The site on this bacterial DUF433 domain-containing protein posed a problem of mixed chemistry: a binder had to cover methionine, isoleucine and leucine side chains while accommodating nearby arginines and acidic groups. An antibody Fv was edited against it, each variant being built on the best design so far, the current lead. All structures and effects came from prediction and may not reflect real binding.

Target sequence: MTLSTTIYPYITANKTILGGVPIIEGTRISVRAIAGYYQMGMSVDEILAILSHLRPSQVLSALAYYFDHQQKIDQDLANASDAEFWKSQVLIYP

Starting Fv: VH: EVQLQQSGPELVRPGASMKISCKASGYTLTNHYINWVKQSHGKNLEWIGLIFPVFGKSSYNQKFKGKATLTVDKSSSTAYMELLSLTSEDSAVYYCARVPFESDGLVKEEYWGQGTTLTVSS VL: QAVVTQESALTTSPGETVTLTCRSSTGAVTDANFPNWVQEKPDHLFTGLIGGANNQLPGVPARFSGSLIGDKAALTITGAQTEDEAIYFCALDYVPYWVFGGGTKLTVL

A model of the two together, with the target as the first chain:
Amino acid sequence: MTLSTTIYPYITANKTILGGVPIIEGTRISVRAIAGYYQMGMSVDEILAILSHLRPSQVLSALAYYFDHQQKIDQDLANASDAEFWKSQVLIYP
Amino acid sequence: EVQLQQSGPELVRPGASMKISCKASGYTLTNHYINWVKQSHGKNLEWIGLIFPVFGKSSYNQKFKGKATLTVDKSSSTAYMELLSLTSEDSAVYYCARVPFESDGLVKEEYWGQGTTLTVSS
Amino acid sequence: QAVVTQESALTTSPGETVTLTCRSSTGAVTDANFPNWVQEKPDHLFTGLIGGANNQLPGVPARFSGSLIGDKAALTITGAQTEDEAIYFCALDYVPYWVFGGGTKLTVL
Repeated sequence: MTLSTTIYPYITANKTILGGVPIIEGTRISVRAIAGYYQMGMSVDEILAILSHLRPSQVLSALAYYFDHQQKIDQDLANASDAEFWKSQVLIYP
Repeated sequence: EVQLQQSGPELVRPGASMKISCKASGYTLTNHYINWVKQSHGKNLEWIGLIFPVFGKSSYNQKFKGKATLTVDKSSSTAYMELLSLTSEDSAVYYCARVPFESDGLVKEEYWGQGTTLTVSS
Repeated sequence: QAVVTQESALTTSPGETVTLTCRSSTGAVTDANFPNWVQEKPDHLFTGLIGGANNQLPGVPARFSGSLIGDKAALTITGAQTEDEAIYFCALDYVPYWVFGGGTKLTVL
């Protein structure tokens, strides 16, 4: 009955995997990697084609996590990257 | 065995454009992406960009945006890099390298082409 | 934006163990960067050695291994041989872009 961190199903962090970054549970595929492919213009279907063990719900959950943290990520990355470029590259496909 | 065969050395004039080819043999271009790398005389390696042949989607080093264009002809299993508005600073050896998709997130193995020497002179 | 830093030169002797390191300006190197190690021998002969984690490419001698040591990626050559004299580059993946280190010249005397 406890409200938990289940807003992003399939997304977890484990200190022993990739240094504790957000990943898709049961894999070593990070949310950052999914976001990177999306930022280069890949659709969800294209991402699934190159990461063939994933399901659509896993990719969509990773992108949801990425979008919800985009303003924070953009602020953190402004010290090292072009925040307006990141915003212009983020697209959502049905 | 996977092999990448690049086009031969080129001598070109400043201001010209030229295209380097990278032909894959022993497999199709559908299960990997191609990195392109520049090595200047006596200098470190610079990553130019990559292309996913199956989608034609590319990512570029900011330094090479507007200088390099990456394309693929899937029917001939050949990747191309076109370099524009050549100057003496573009004289280098250029490599393509194959990287398989990370289907389980464990490894990114690179197999390198033999290199293409480009000399830009007047 | 990221800078990848390697030792400029190292010297070892046949039979010795030597470790090359690879540091990221953005913080600790992890397996999410897929540390790659590539050997350059004379006449621009590039051979991939390690493709992330401790994954040797096919045909690479067993004496080459990859690891993470502290905040850095590392290439260890256990029992160096004279033919290992070469330049060794590391590359880190910051999806979707890669950054190469400056290379380490290894001399085997």

Numbering is sequential along each chain. Binder residues are marked heavy or light, and unmarked residues belong to the target.

The first edit was heavy F55V, in CDR-H2, where phenylalanine had rested against M42, E46, A49 and I50. It yielded a binder predicted to grip the target more firmly, and became the current lead. Valine kept all these contacts except A49, while the pose shifted and a salt bridge between light D31 and R28 was lost. A compact hydrophobic group may have fitted this surface more comfortably.

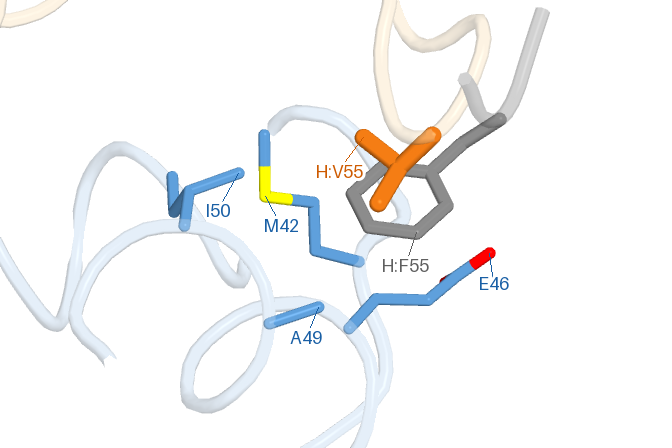
Heavy F55V beside M42, E46, A49 and I50, with the old side chain gray, the new one orange and target residues blue. Throughout, dashed lines are the polar contacts of just the one model drawn; the text counts only contacts that most of the models share.

Light T30H replaced a CDR-L1 threonine that grazed L18 and G19. Relative to the current lead, it seemed in the model to leave complex formation unaffected, and was not kept. Histidine only brushed L18, suggesting a peripheral position. The light D31 salt bridge returned without evident benefit.

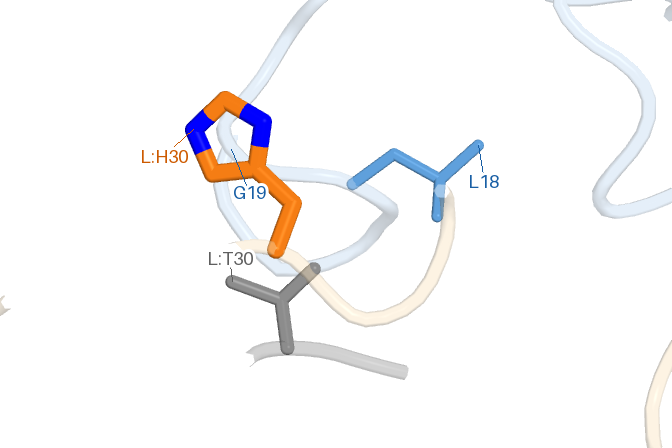
Light T30H with L18 and G19.

Heavy V54F and heavy S103Y enlarged two residues that had marginal contact, the first with A49 and I50, the second with R28 and I29. The pair appeared to impair modeled binding and was dropped. The rings reached A49 and L51 respectively, but the pose moved and heavy K57 lost its hydrogen bond to the G41 backbone. Added bulk may have displaced the binder, though neither edit was tested alone.

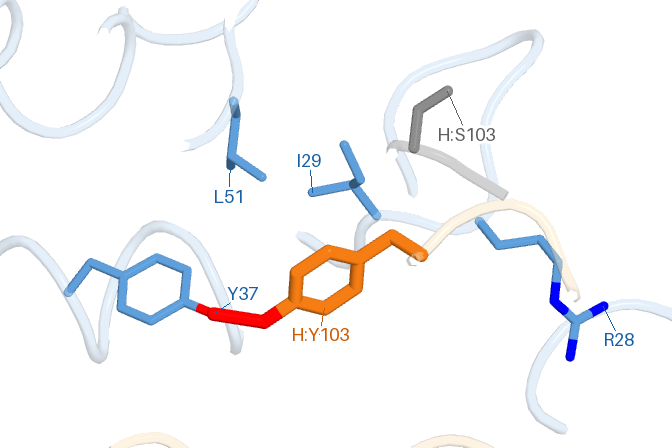
Heavy S103Y with R28, I29, Y37 and L51.

Heavy F52L was combined with light A32V. The phenylalanine had spanned Y37, M40, M42 and I50, and the alanine had touched L18. Carrying both, the binder was predicted to bind worse than the current lead. Leucine held only the methionines, while valine met L18 and S30. In the shifted pose, heavy V55 left I50, light D31 left L18, and light Y94 lost its backbone hydrogen bond to R32. Either edit could have caused this loosening.

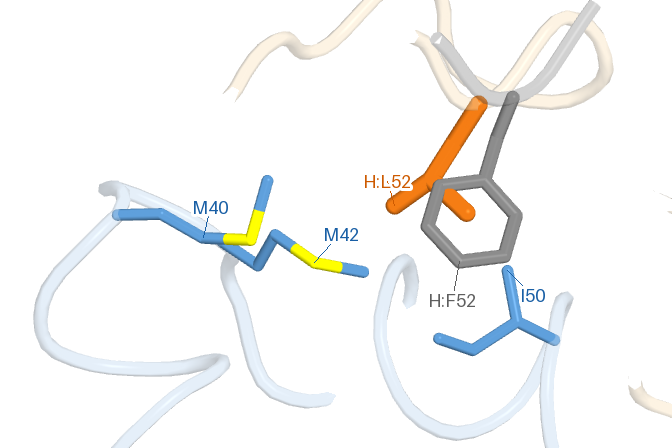
Heavy F52L with M40, M42 and I50, the old binder overlaid on the new pose.

Heavy S58V altered a serine at the fringe of M40. With it in place, computed binding stayed about level, and the current lead stood. Valine was equally marginal, so its hydrophobicity probably found little use. The pose shifted, trading the heavy K57 bond to G41 for the light D31 salt bridge.

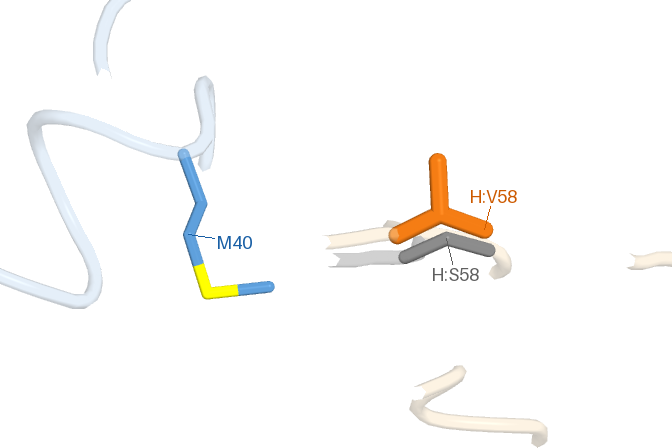
Heavy S58V near M40, the old binder overlaid on the new pose.

Heavy F52P removed the ring covering Y37, M40, M42 and I50. This made the Fv a far poorer predicted binder, and it was discarded. Proline touched only M40 in an altered pose. It was probably too short to cover the patch, and may also have strained the backbone.

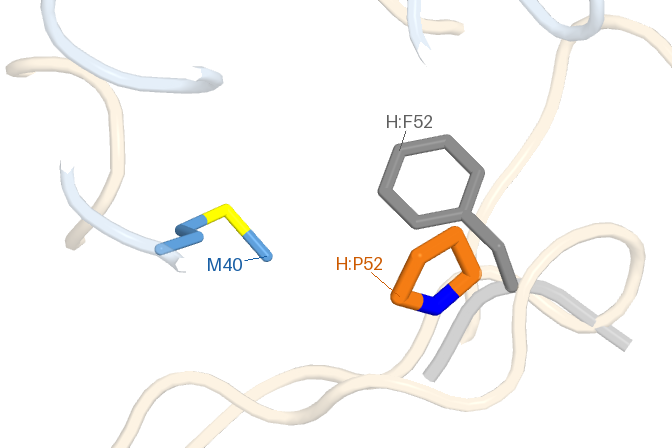
Heavy F52P with M40, the old binder overlaid on the new pose.

Light A32S added a hydroxyl to the alanine lying against L18. It yielded a binder expected to hold the target more firmly, and became the current lead. The pose adjusted, and the residue exchanged its L18 contact for a backbone hydrogen bond to R32. A small polar residue may have let CDR-L1 settle more favorably beside the arginine.

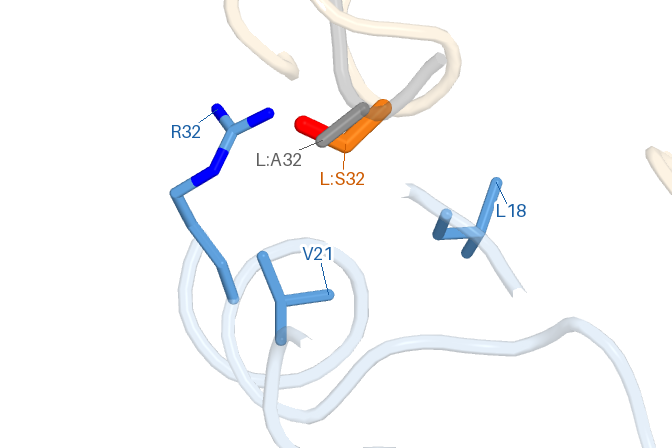
Light A32S with L18, V21 and R32.

Light S32N and light F34M changed that hydrogen-bonding serine and a phenylalanine resting on L18. Together they seemed to leave predicted complex formation about the same, and were not adopted. Asparagine lay against L18 and V21, while methionine made no stable contact. The new packing may have offset what was lost.

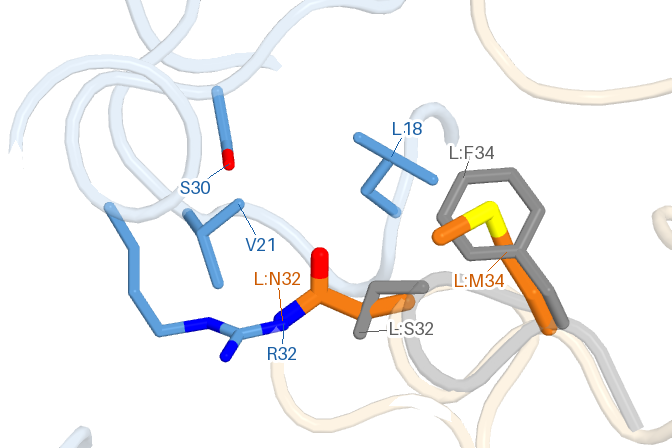
Light S32N and light F34M with L18, V21, S30 and R32, the old binder overlaid on the new pose.

Light D31E lengthened an aspartate that contacted L18. In the model it appeared to leave binding essentially unchanged, so aspartate stayed. Glutamate kept the contact and added a hydrogen bond to the L18 backbone, which perhaps only replaced one to water.

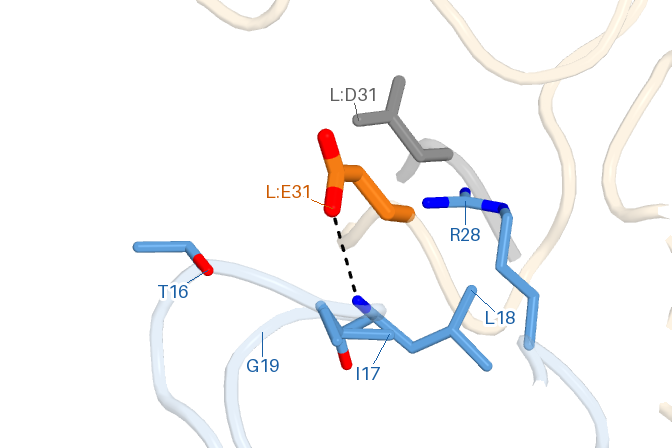
Light D31E with T16, I17, L18, G19 and R28.

Heavy V55K put a charge where valine met M42, E46 and I50. Carrying it, the binder was predicted to bind far worse than the current lead, and it was set aside. No reliable pose emerged, so its contacts could not be read. Despite the nearby E46, a long, charged chain probably suited this partly hydrophobic surface poorly.

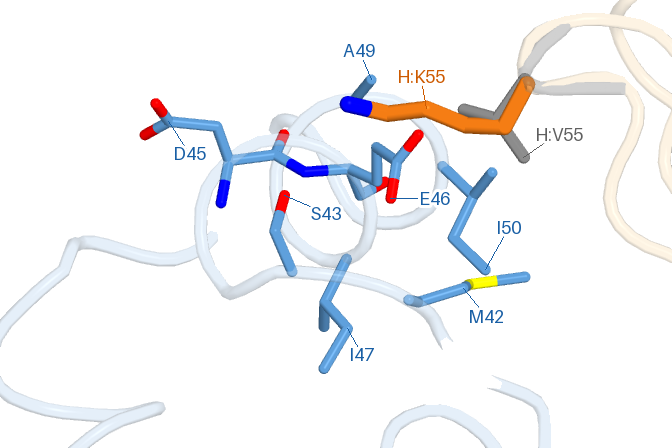
Heavy V55K overlaid on the earlier design's pose, with target residues including M42, E46, A49 and I50.

The next variant combined heavy K57R, heavy L106D, light D31L and light S32Y. The original residues had engaged, respectively, G41, M42 and E46; R28; L18; and R32. With these edits, computed binding fell, and none was kept. Arginine preserved the lysine's G41 hydrogen bond and E46 salt bridge, but aspartate found no steady partner and leucine only grazed R28. Tyrosine lay against S30 and R32 without the backbone bond, and light F34 left L18 as the pose moved. The losses clustered around L18, R28 and R32, but could not be assigned to one edit.

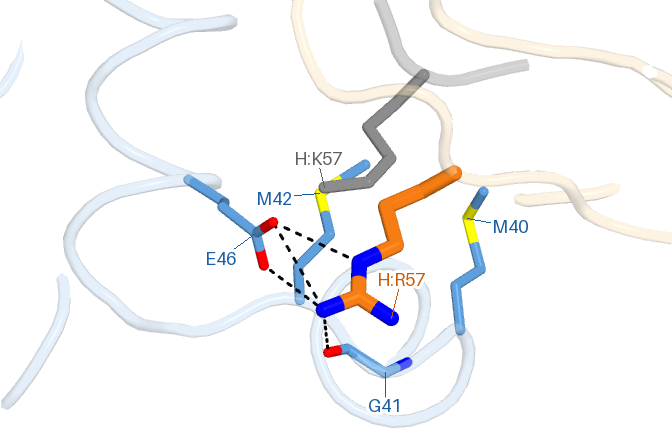
Heavy K57R with M40, G41, M42 and E46.

Heavy F52I again replaced the ring over Y37, M40, M42 and I50. It made the Fv a roughly equivalent predicted binder, and phenylalanine was retained. Isoleucine kept all but I50, and heavy E102 gained packing and a hydrogen bond with Y37. Sufficient hydrophobic coverage, rather than aromaticity, seemed to be the requirement.

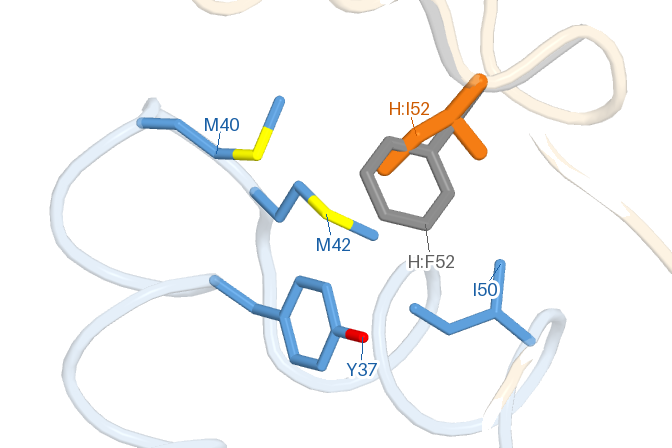
Heavy F52I with Y37, M40, M42 and I50, the old binder overlaid on the new pose.

Heavy F52I was then paired with light F34D, replacing the rings on that same patch and on L18. This yielded a binder predicted to grip far less firmly, which was dropped. The pose shifted, with isoleucine on M40, M42 and I50 and aspartate lacking stable contact. Since heavy F52I alone was tolerated, light F34D was implicated, at least in this combination. Methionine had also lost L18 without a net penalty, so the charge or short side chain was the likelier cause.

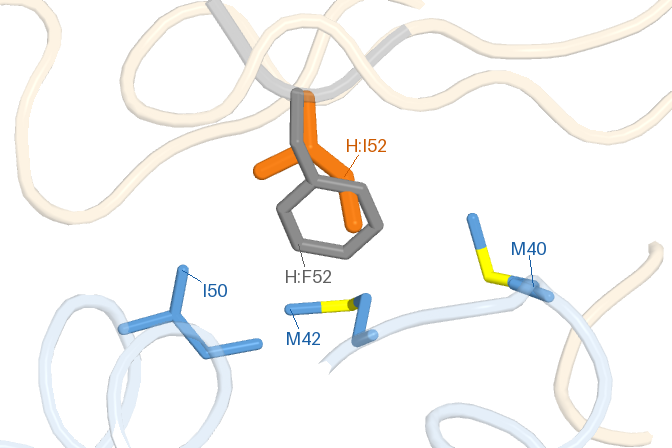
Heavy F52I with M40, M42 and I50, the old binder overlaid on the new pose.

Heavy D104E extended a CDR-H3 aspartate that just reached R28. Relative to the current lead, it seemed to strongly disfavor complex formation in the model, and was not kept. Glutamate made no lasting contact and the pose changed. The contacts did not explain so large an effect.

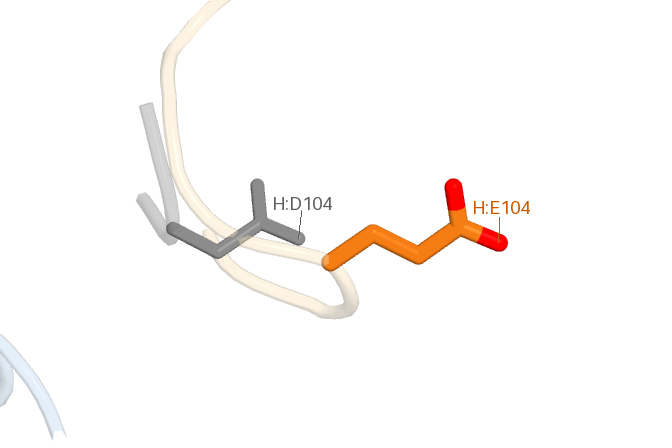
Heavy D104E, the old binder overlaid on the new pose, with no target residue close enough to draw.

Heavy V54K, heavy S58T, light N33D and light P96R were introduced together. The first three positions had only skimmed I50, M40 and R32 respectively, while the CDR-L3 proline sat on G36 and M40. The set appeared to enhance modeled binding and became the current lead. Lysine lay against A49 and hydrogen-bonded to its backbone, threonine remained marginal, and aspartate formed a salt bridge with R32. Arginine kept the proline's contacts, reached W86 and hydrogen-bonded to Q39. Light V95 gained G36 and L77, although heavy K57 lost its G41 bond. The added polar pairings plausibly helped, but no edit was isolated.

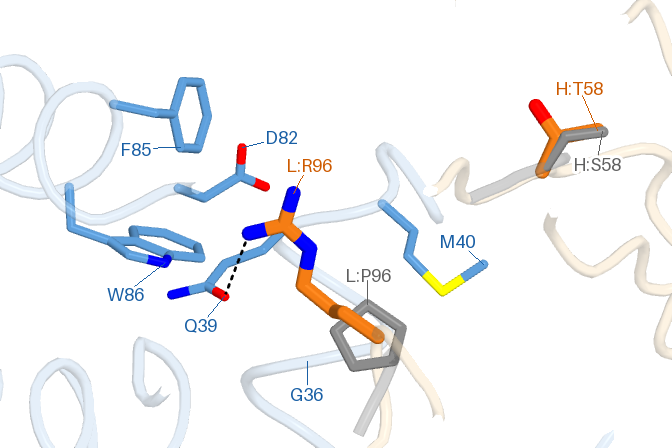
Light P96R and heavy S58T with G36, Q39, M40, D82, F85 and W86, the old binder overlaid on the new pose.

Heavy V55A, heavy F101Y, heavy D104E and light S32G followed. The old residues had touched, respectively, M42, E46 and I50; I50; R28, faintly; and V21. Carrying all four, the binder was predicted to bind far worse, and the current lead stood. Alanine kept only E46, tyrosine stayed on I50, glutamate had no steady contact, and glycine made a backbone hydrogen bond to R32. Heavy K57 lost its E46 salt bridge, while light D31 gained polar bonds to L18 and R28. Heavy D104E, already damaging alone, may have sufficed, and reduced hydrophobic coverage may have contributed.

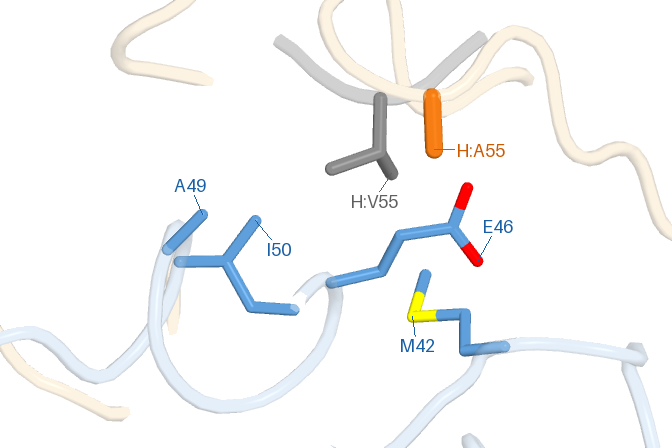
Heavy V55A with M42, E46, A49 and I50.

Heavy F101L and light T26R replaced a CDR-H3 ring on I50 and a CDR-L1 threonine that grazed N79. With both in place, predicted binding rose, and the variant became the current lead. Leucine covered I50 and L51, and arginine hydrogen-bonded to the D76 backbone despite lying near the like-charged R32. Heavy N31 and light Y97 gained hydrogen bonds to the backbones of I50 and A78, respectively. The broader interface probably outweighed any repulsion, though the edits' shares were unresolved.

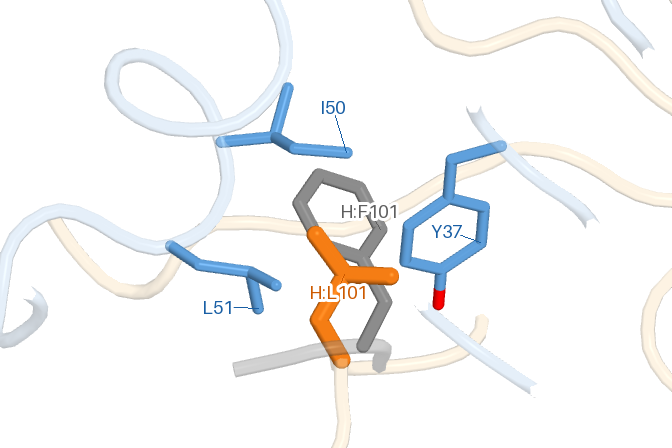
Heavy F101L with Y37, I50 and L51.

This variant was the best overall, with a confidently modeled interface and far better predicted binding than the start. It carried heavy V54K, F55V, S58T and F101L, and light T26R, A32S, N33D and P96R.

Final Fv: VH: EVQLQQSGPELVRPGASMKISCKASGYTLTNHYINWVKQSHGKNLEWIGLIFPKVGKTSYNQKFKGKATLTVDKSSSTAYMELLSLTSEDSAVYYCARVPLESDGLVKEEYWGQGTTLTVSS VL: QAVVTQESALTTSPGETVTLTCRSSRGAVTDSDFPNWVQEKPDHLFTGLIGGANNQLPGVPARFSGSLIGDKAALTITGAQTEDEAIYFCALDYVRYWVFGGGTKLTVL

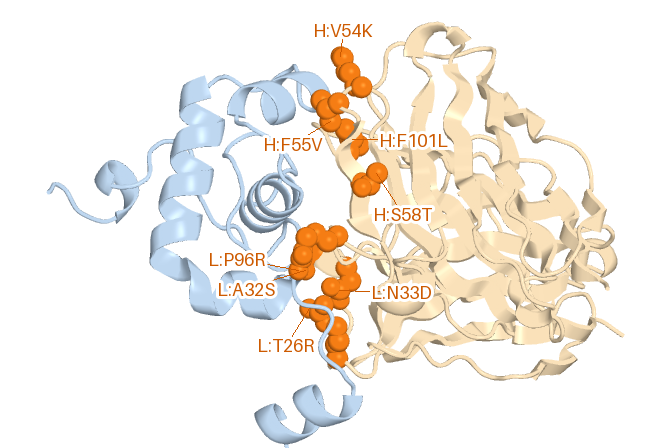
The final complex, with the target pale blue, the binder pale orange and side chains that differ from the start as orange spheres.

The predictions favored hydrophobic coverage of Y37, M40, M42, I50 and L51: phenylalanine or isoleucine at heavy 52, a compact valine at heavy 55 and, within a paired change, leucine at heavy 101. Light V95 and light F34 extended this packing to the helix around G36 and to L18. Around that core, they favored serine at light 32 near R32 and retained heavy K57 against E46. Heavy K54, light R26, light D33 and light R96 supplied polar partners for the A49 backbone, the D76 backbone, R32 and Q39, though each was supported only as part of a group. The predictions argued against proline at heavy 52, lysine at heavy 55, glutamate in place of heavy D104 and probably aspartate at light 34. A salt bridge from light D31 to R28, or an extra hydrogen bond at the rim, was no sign by itself of better predicted binding.